The target is a tail terminator protein from Pseudomonadota, possibly a single domain of it: MASYAVIDAFTAMIGAAWPHTPIMGLNESGKAPSENSAFLTVTFPVAKEEQASVGAPGANIYREEGAAHVCLAIPIGLGINPPDSPWAQRIDALRAALRGKTFADGAGVTWEASPPFVNEQSDRGAYFEMSFAVPYRYDVAG

The starting design is a 66-residue minibinder: RRDLIELAYEVQMAYGRGDPRAFERLYEEFEREFEEFRRNGGIPTREERRLYRLARAMYEEYLRRR

Predicted structure:
Amino acid sequence: MASYAVIDAFTAMIGAAWPHTPIMGLNESGKAPSENSAFLTVTFPVAKEEQASVGAPGANIYREEGAAHVCLAIPIGLGINPPDSPWAQRIDALRAALRGKTFADGAGVTWEASPPFVNEQSDRGAYFEMSFAVPYRYDVAG
Amino acid sequence: RRDLIELAYEVQMAYGRGDPRAFERLYEEFEREFEEFRRNGGIPTREERRLYRLARAMYEEYLRRR
Repeated sequence: MASYAVIDAFTAMIGAAWPHTPIMGLNESGKAPSENSAFLTVTFPVAKEEQASVGAPGANIYREEGAAHVCLAIPIGLGINPPDSPWAQRIDALRAALRGKTFADGAGVTWEASPPFVNEQSDRGAYFEMSFAVPYRYDVAG
Repeated sequence: RRDLIELAYEVQMAYGRGDPRAFERLYEEFEREFEEFRRNGGIPTREERRLYRLARAMYEEYLRRR
């Protein structure tokens, strides 16, 4: 349950850095794209907010910490790195574009991205998945 | 600390921040709690399985660096 500001920032950063497939996020009504093709999913399964400062009421900082999870789904049968689609290289480029960044006018930062993980067992059985996580911190006055 | 999701988040945060002592401690706690969950008959959800695999990947990379 990440804040909207965090979701919006990651959506913008990923949209700017990833031209290779459709990007699915909080569009819950969507299935895989209408064709049997690769797509990227972004989720925020882990977010926690706590008071990070001590001050007058209404003058405290609340710190949200969590991770954006990025998953590339590739149709079974195309392979991880077909000649025309170097997915591992593209995922590494995306990881580099997302780690160590600031967002929301400095209120948020991203940290070191996890290494990519290949998931040979997809939920739908039709896709091969590569995933990674980008931890972040986001501070807001409350 | 029994909430597997919350513990997985703390592992990811420690990894991202580059805090090796916290990461090792939290990873070991996460792996222990996950095993206890399974031992008690727990069936991990798809998300919990993904979090476990991600934590393993981080740990393997951490060991390679260290």

The site spans target strands carrying V46, K48, E65, H69, E129 and P135, and loops carrying P45, W111 through F117, N119 and D123. The binder meets it with helices 1 and 3. All structures here are computed, and every effect comes from comparing predictions rather than from measurement. Each candidate mutates the incumbent, the best design so far.

We begin with G16->Y + E61->S. Binder G16 makes a backbone-to-backbone hydrogen bond with target E112, and binder E61 rests on target P115. Against the incumbent, predicted binding is far weaker. The candidate has no reliable placement on the target. A tyrosine ring may not fit where the backbones approach so closely, though the loss of E61 could also matter.

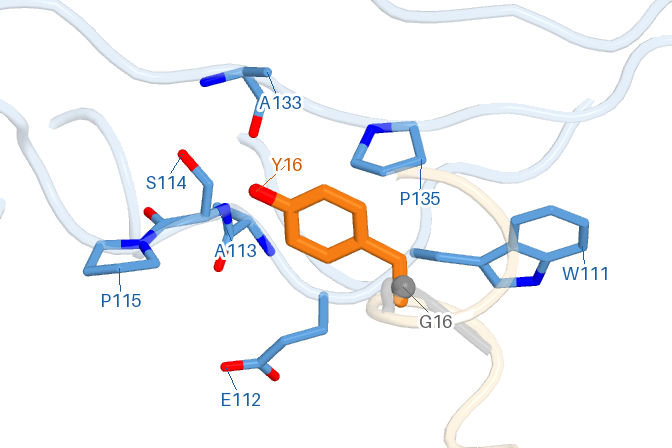
G16->Y overlaid on the incumbent's pose near target W111, E112 and P135, with the old side chain gray, the new one orange and target residues blue. In every panel, a dashed line is a polar contact in that particular model; some don't hold up in repeat predictions, and the text doesn't count them.

In Y15->V + G16->N, the glycine changes along with binder Y15, which lies across target E112, S114 and P115. This variant is predicted to be a far weaker binder, and its pose is uncertain. Valine probably covers less of the loop, while asparagine may crowd it; both also favor helices only weakly.

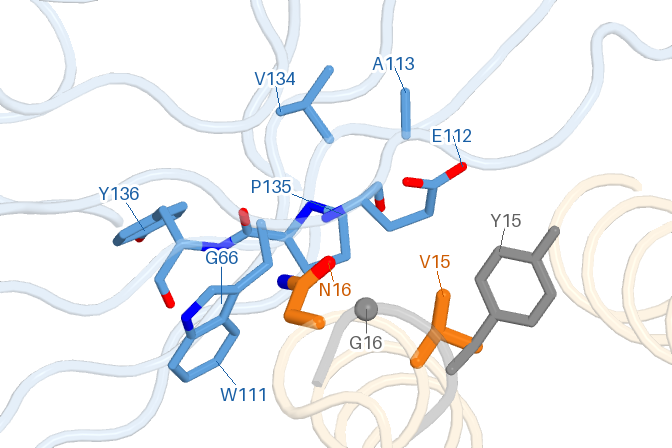
Y15->V + G16->N overlaid on the incumbent's pose near target W111, E112 and P135.

R46->A + A57->M moves to helix 3. Binder R46 forms salt bridges with target D123 and E129, and binder A57 grazes target P115 and F117. The variant is predicted to bind worse. No dependable pose emerges, so lost charge pairing and crowding by methionine both remain possible causes.

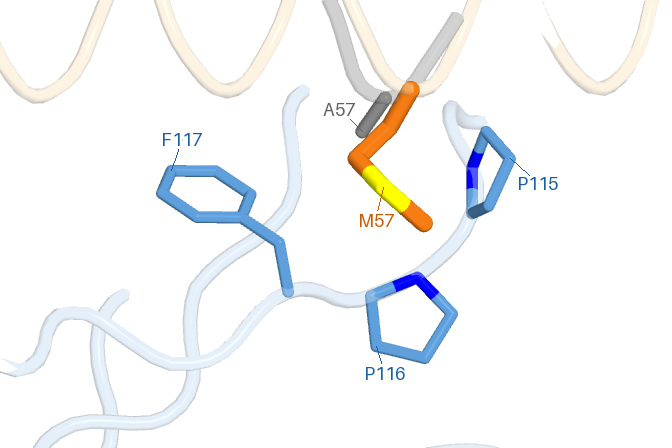
A57->M beside target P115, P116 and F117.

M13->W + L51->A alters a methionine nestled against target E65, G66, W111 and P135, and a leucine that brushes target H69. Benchmarked against the incumbent, it ranks lower for predicted binding. Its placement is unresolved, but a rigid indole may suit this space less than flexible methionine does.

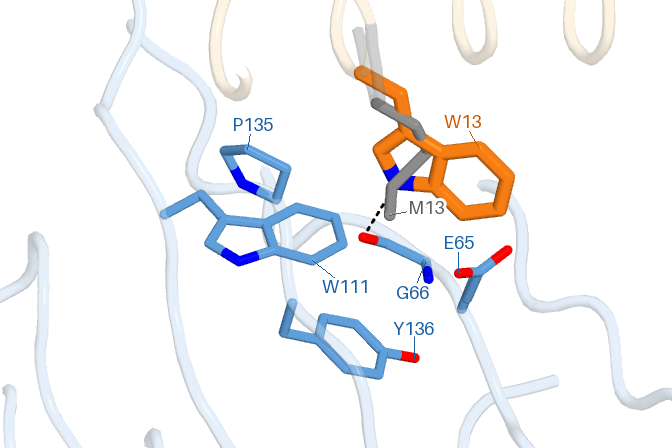
M13->W among target E65, G66, W111 and P135.

R46->L + R53->E replaces two binder arginines: R46, paired with target D123 and E129, and R53, which leans on target F117 and hydrogen-bonds to N119. Together they leave predicted binding about where it was. L46 finds no steady partner, while E53 still lies against F117. Either the arginines' polar contacts are worth little, or the two mutations offset each other.

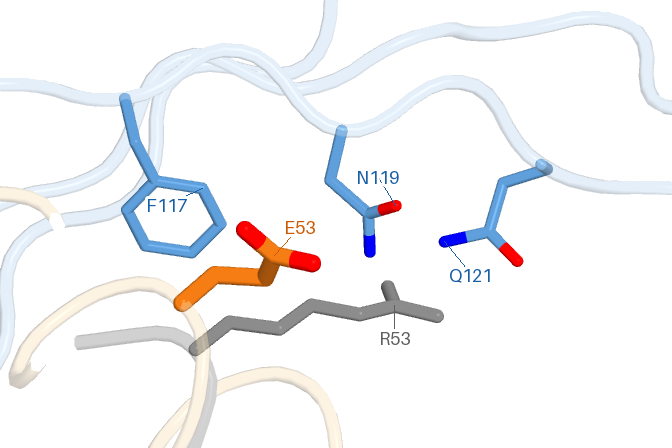
R53->E near target F117, N119 and Q121.

G16->E + R65->Q changes both binder residues that bond to target E112, G16 through its backbone and R65 through a salt bridge. Relative to the incumbent, modelled binding is far weaker, with no trustworthy pose. Adding an acid near E112 while removing its positive partner is plausibly unfavorable, but three different replacements for G16 have now fared badly, which points to size as well.

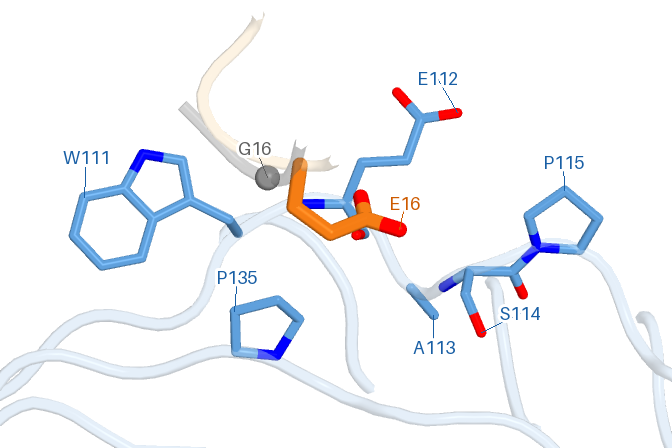
G16->E near target W111, E112 and P115.

R53->L + L54->A reshapes the contact with target F117. Both binder residues touch that ring; R53 also bonds to target N119, and L54 reaches F132 and A133. The result is predicted to be a far stronger binder and becomes the incumbent. L53 lies against F117 and N119, and A54 touches only F117. Elsewhere, binder Y15 leaves target P115 and hydrogen-bonds to the A113 backbone, binder R49 bonds to N119, and the G16 backbone bond disappears. Leucine offers the ring a nonpolar partner, and the smaller alanine may let the helix settle, though their shares cannot be separated.

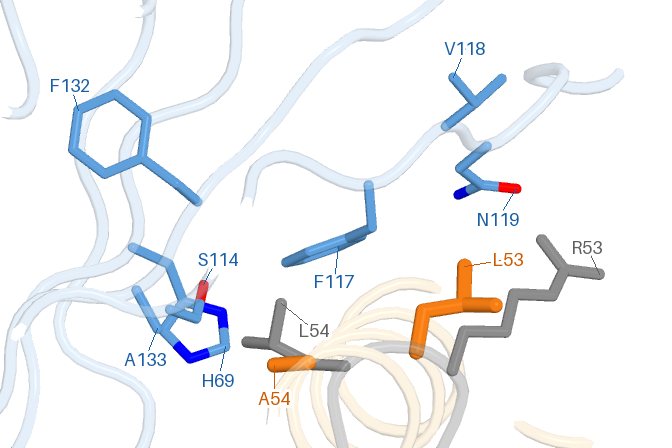
R53->L + L54->A around target F117, N119 and A133.

In I5->L + R50->E, binder I5 skims target P45 and V46, while binder R50 touches target C71 and pairs with E129. The variant is predicted to bind better, and both mutations are kept. L5 only brushes V46. E50 hydrogen-bonds to target S131 but sits near the like-charged E129, and binder R49 gains contact with target Q121. The contacts do not readily explain the gain, since a salt bridge has given way to apparent repulsion.

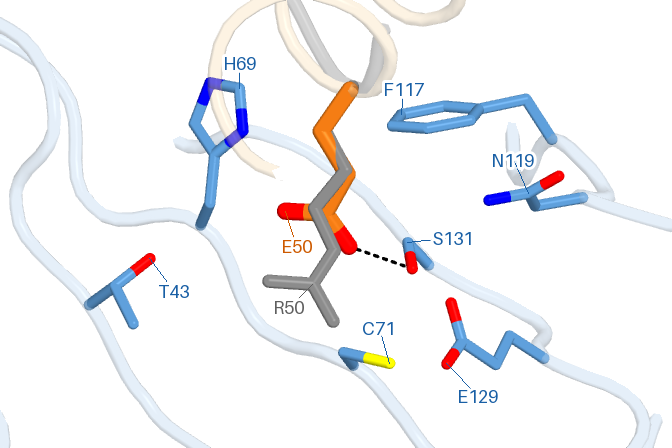
R50->E near target H69, C71, E129 and S131.

L53->R + A54->L restores the original pair in place of binder L53, which contacts target F117 and N119, and A54, which contacts F117. It ranks far below the incumbent for predicted binding. Both restored residues touch F117, and L54 reaches target A133 again. The G16 backbone bond returns, but binder Y9 loses target K48 and binder E47 loses P45. The bulkier pair seems to shift the binder's seating, at a cost the regained bond does not cover.

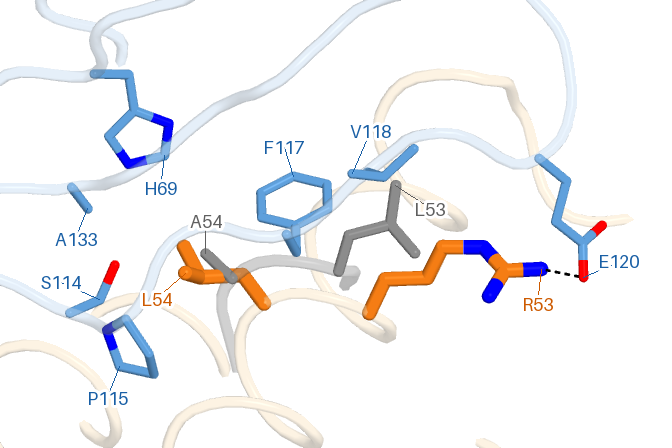
L53->R + A54->L around target F117, V118 and A133.

L5->E + E47->R changes two binder residues at one edge of the site, where L5 grazes target V46 and E47 rests on target P45. The pair pushes predicted binding sharply downward, leaving the pose undefined. A new charge beside nonpolar V46 may be costly, as may the charge reversal in an arginine-rich helix.

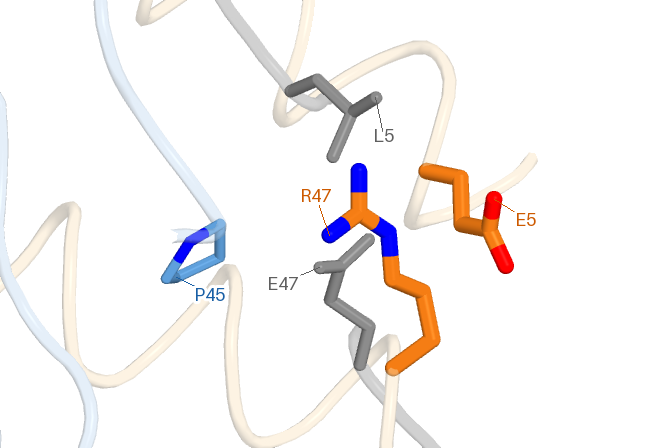
L5->E + E47->R with target P45.

Q12->A + L53->R replaces binder Q12, hydrogen-bonded to target H69, and binder L53, seated against target F117 and N119. Compared with the incumbent, binding is expected to be far weaker. A12 only skims target A133 and P135, and R53 makes glancing contact from F117 to E120. Restoring arginine has now accompanied two large losses, suggesting that leucine matters here, although alanine's poor reach may contribute.

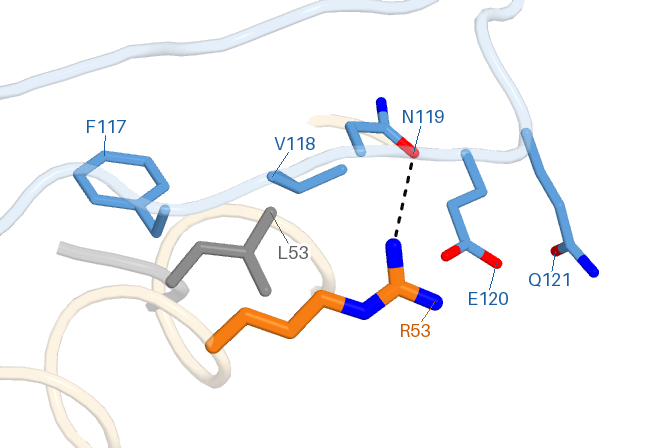
L53->R along target F117, N119 and E120.

Q12->I + R17->K again changes the binder's partner for target H69, along with binder R17, which pairs with target E65 and lies against W111. This candidate is predicted to be a stronger binder and takes over as incumbent. I12 presses against target P135, and K17 keeps both of arginine's contacts. Binder M13 also gains P135, L5 settles on target V46 and E50 on H69, while Y15 loses contacts and R65 loses its salt bridge to target E112. Better nonpolar cover of the proline is the likeliest reason, though lysine may help.

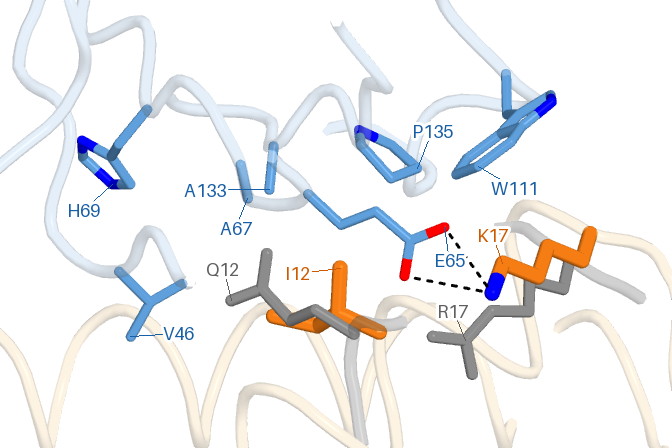
Q12->I + R17->K near target E65, H69, W111 and P135.

In E6->R + M13->L, binder E6 forms a salt bridge with target K48, and binder M13 fits against target E65, G66 and P135. The variant is predicted to bind worse. R6 puts a positive charge near K48, and L13 contacts target W111 instead of methionine's partners. Both repulsion and the poorer fit of a branched side chain could contribute.

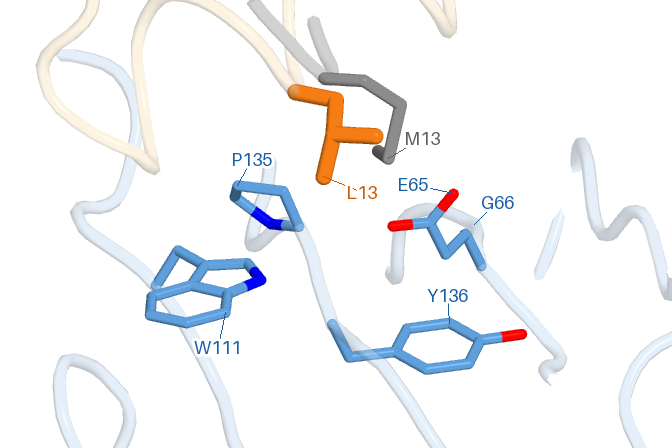
M13->L among target E65, G66, W111 and P135.

M13->L + E50->R combines the same methionine change with replacement of binder E50, which touches target H69 near E129. Set against the incumbent, it ranks lower for predicted binding. L13 retains only target E65. R50 keeps H69 and forms salt bridges with target D123 and E129, while binder R46 loses its own bridge to E129. The arginines may compete for that acid, but leucine, shared with the previous candidate, is also suspect.

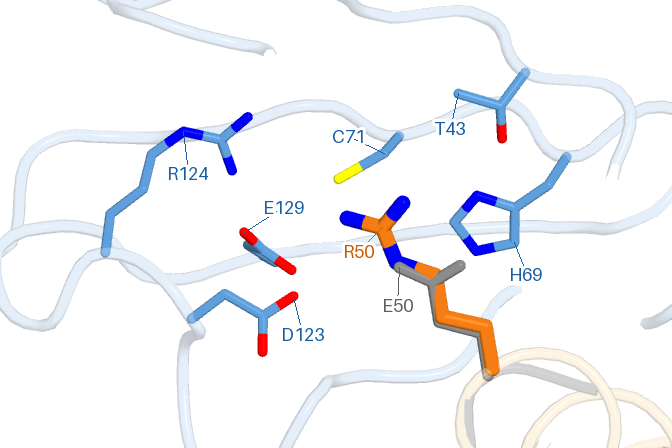
E50->R near target H69, D123 and E129.

K17->Q + M58->L alters binder K17, paired with target E65 beside W111, and binder M58, which rests on target S114. These mutations drive predicted binding steeply down, and no credible pose remains. Neutral glutamine cannot form the salt bridge that arginine and lysine both make, a plausible cause, although the effect of L58 is unknown.

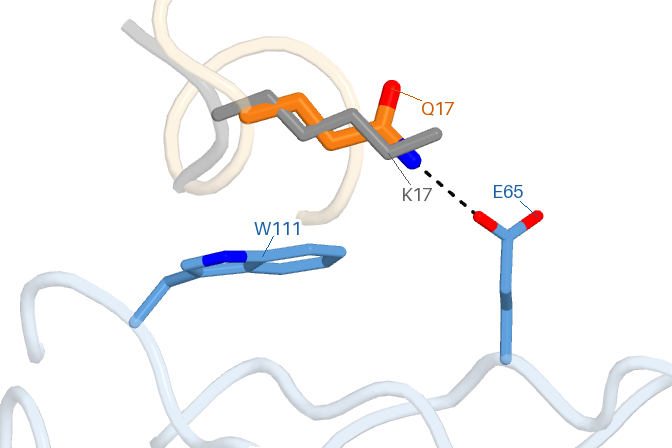
K17->Q beside target E65 and W111.

In Y9->N + G16->M, binder Y9 spans target V46, K48, E65 and G66 and hydrogen-bonds to E65, while binder G16 lies lightly against target W111, E112 and P135. Versus the incumbent, modelled binding is far weaker. N9 keeps V46 and bonds to the E65 backbone but covers much less surface. M16 contacts W111 and P135, yet binder Y15 loses E112. Losing the ring probably hurts, and methionine may wedge the helix away from the loop.

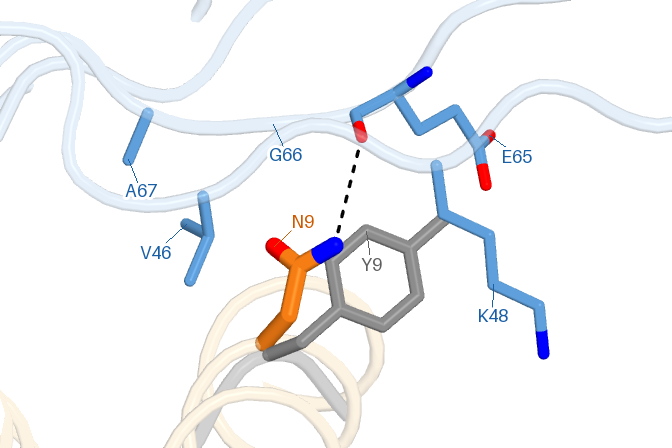
Y9->N near target V46, K48, E65 and G66.

A54->Y + E61->V replaces binder A54, against target F117, and binder E61, against target P115. The candidate is expected to be a far weaker binder. V61 keeps P115, and Y54 reaches target H69, F117, S131 and F132. However, binder E50 loses H69, and binder L51 loses target P45 and V46. The large ring appears to make its contacts by displacing its neighbors, consistent with the earlier results for leucine at 54.

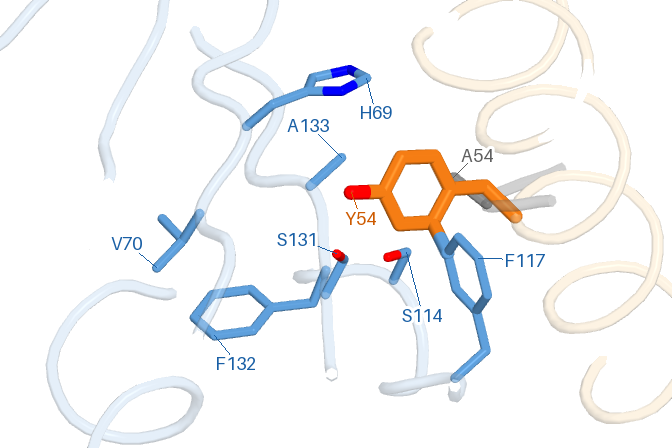
A54->Y among target H69, F117, S131 and F132.

E6->R + R46->Q removes two sources of salt bridges: binder E6 pairs with target K48, and binder R46 with target D123 and E129, near the like-charged R124. The variant is predicted to bind worse. R6 again sits close to K48, and Q46 makes no lasting contact. Because an earlier candidate gave up R46 without a net cost, the charge reversal at 6 is the likelier cause.

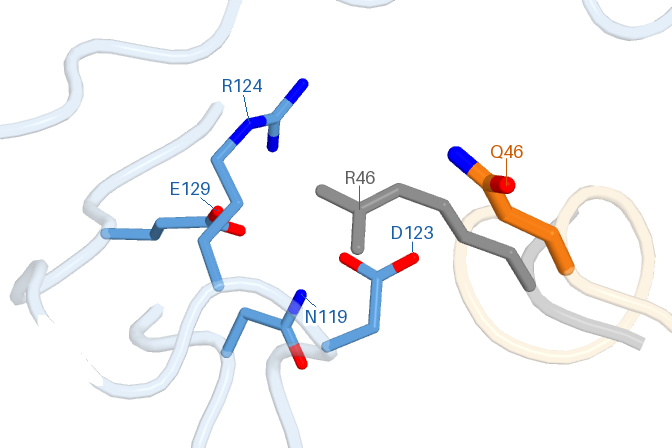
R46->Q near target D123, R124 and E129.

The best design overall carries I5->L + Q12->I + R17->K + R50->E + R53->L + L54->A. It has a confidently modelled interface and is predicted to bind far better than the start: RRDLLELAYEVIMAYGKGDPRAFERLYEEFEREFEEFRRNGGIPTREERELYLAARAMYEEYLRRR

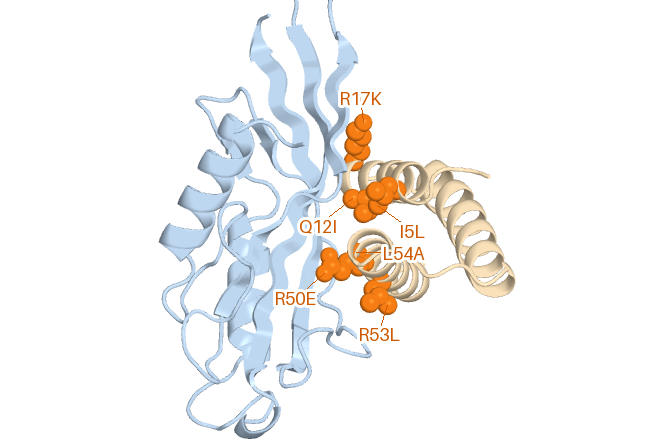
The final complex, with the target pale blue, the binder pale orange and side chains that differ from the start as orange spheres.

Since the mutations came in pairs, what this target wants from each position is an inference. On binder helix 1, the predictions favor a broad aromatic at 9 across target V46, K48, E65 and G66, with isoleucine at 12 and methionine at 13 covering target P135. They favor an acid at 6 for target K48, a base at 17 for target E65, a nonpolar residue at 5 beside target V46, and tyrosine at 15 against target E112. Position 16 does best as glycine: every candidate with a side chain there falls far behind.

On helix 3, the predictions favor leucine at 53 and small alanine at 54 against target F117, with the neighboring A57, M58 and E61 retained along target S114 and P115, and E47 and L51 by target P45. Salt bridges to target D123 and E129 seem less decisive: R46 may be dispensable, and the best design carries glutamate at 50. The features to avoid are bulk at 16 or 54, arginine at 53, and a positive charge facing target K48. Throughout, a snug fit is favored over extra contacts that unseat neighboring residues.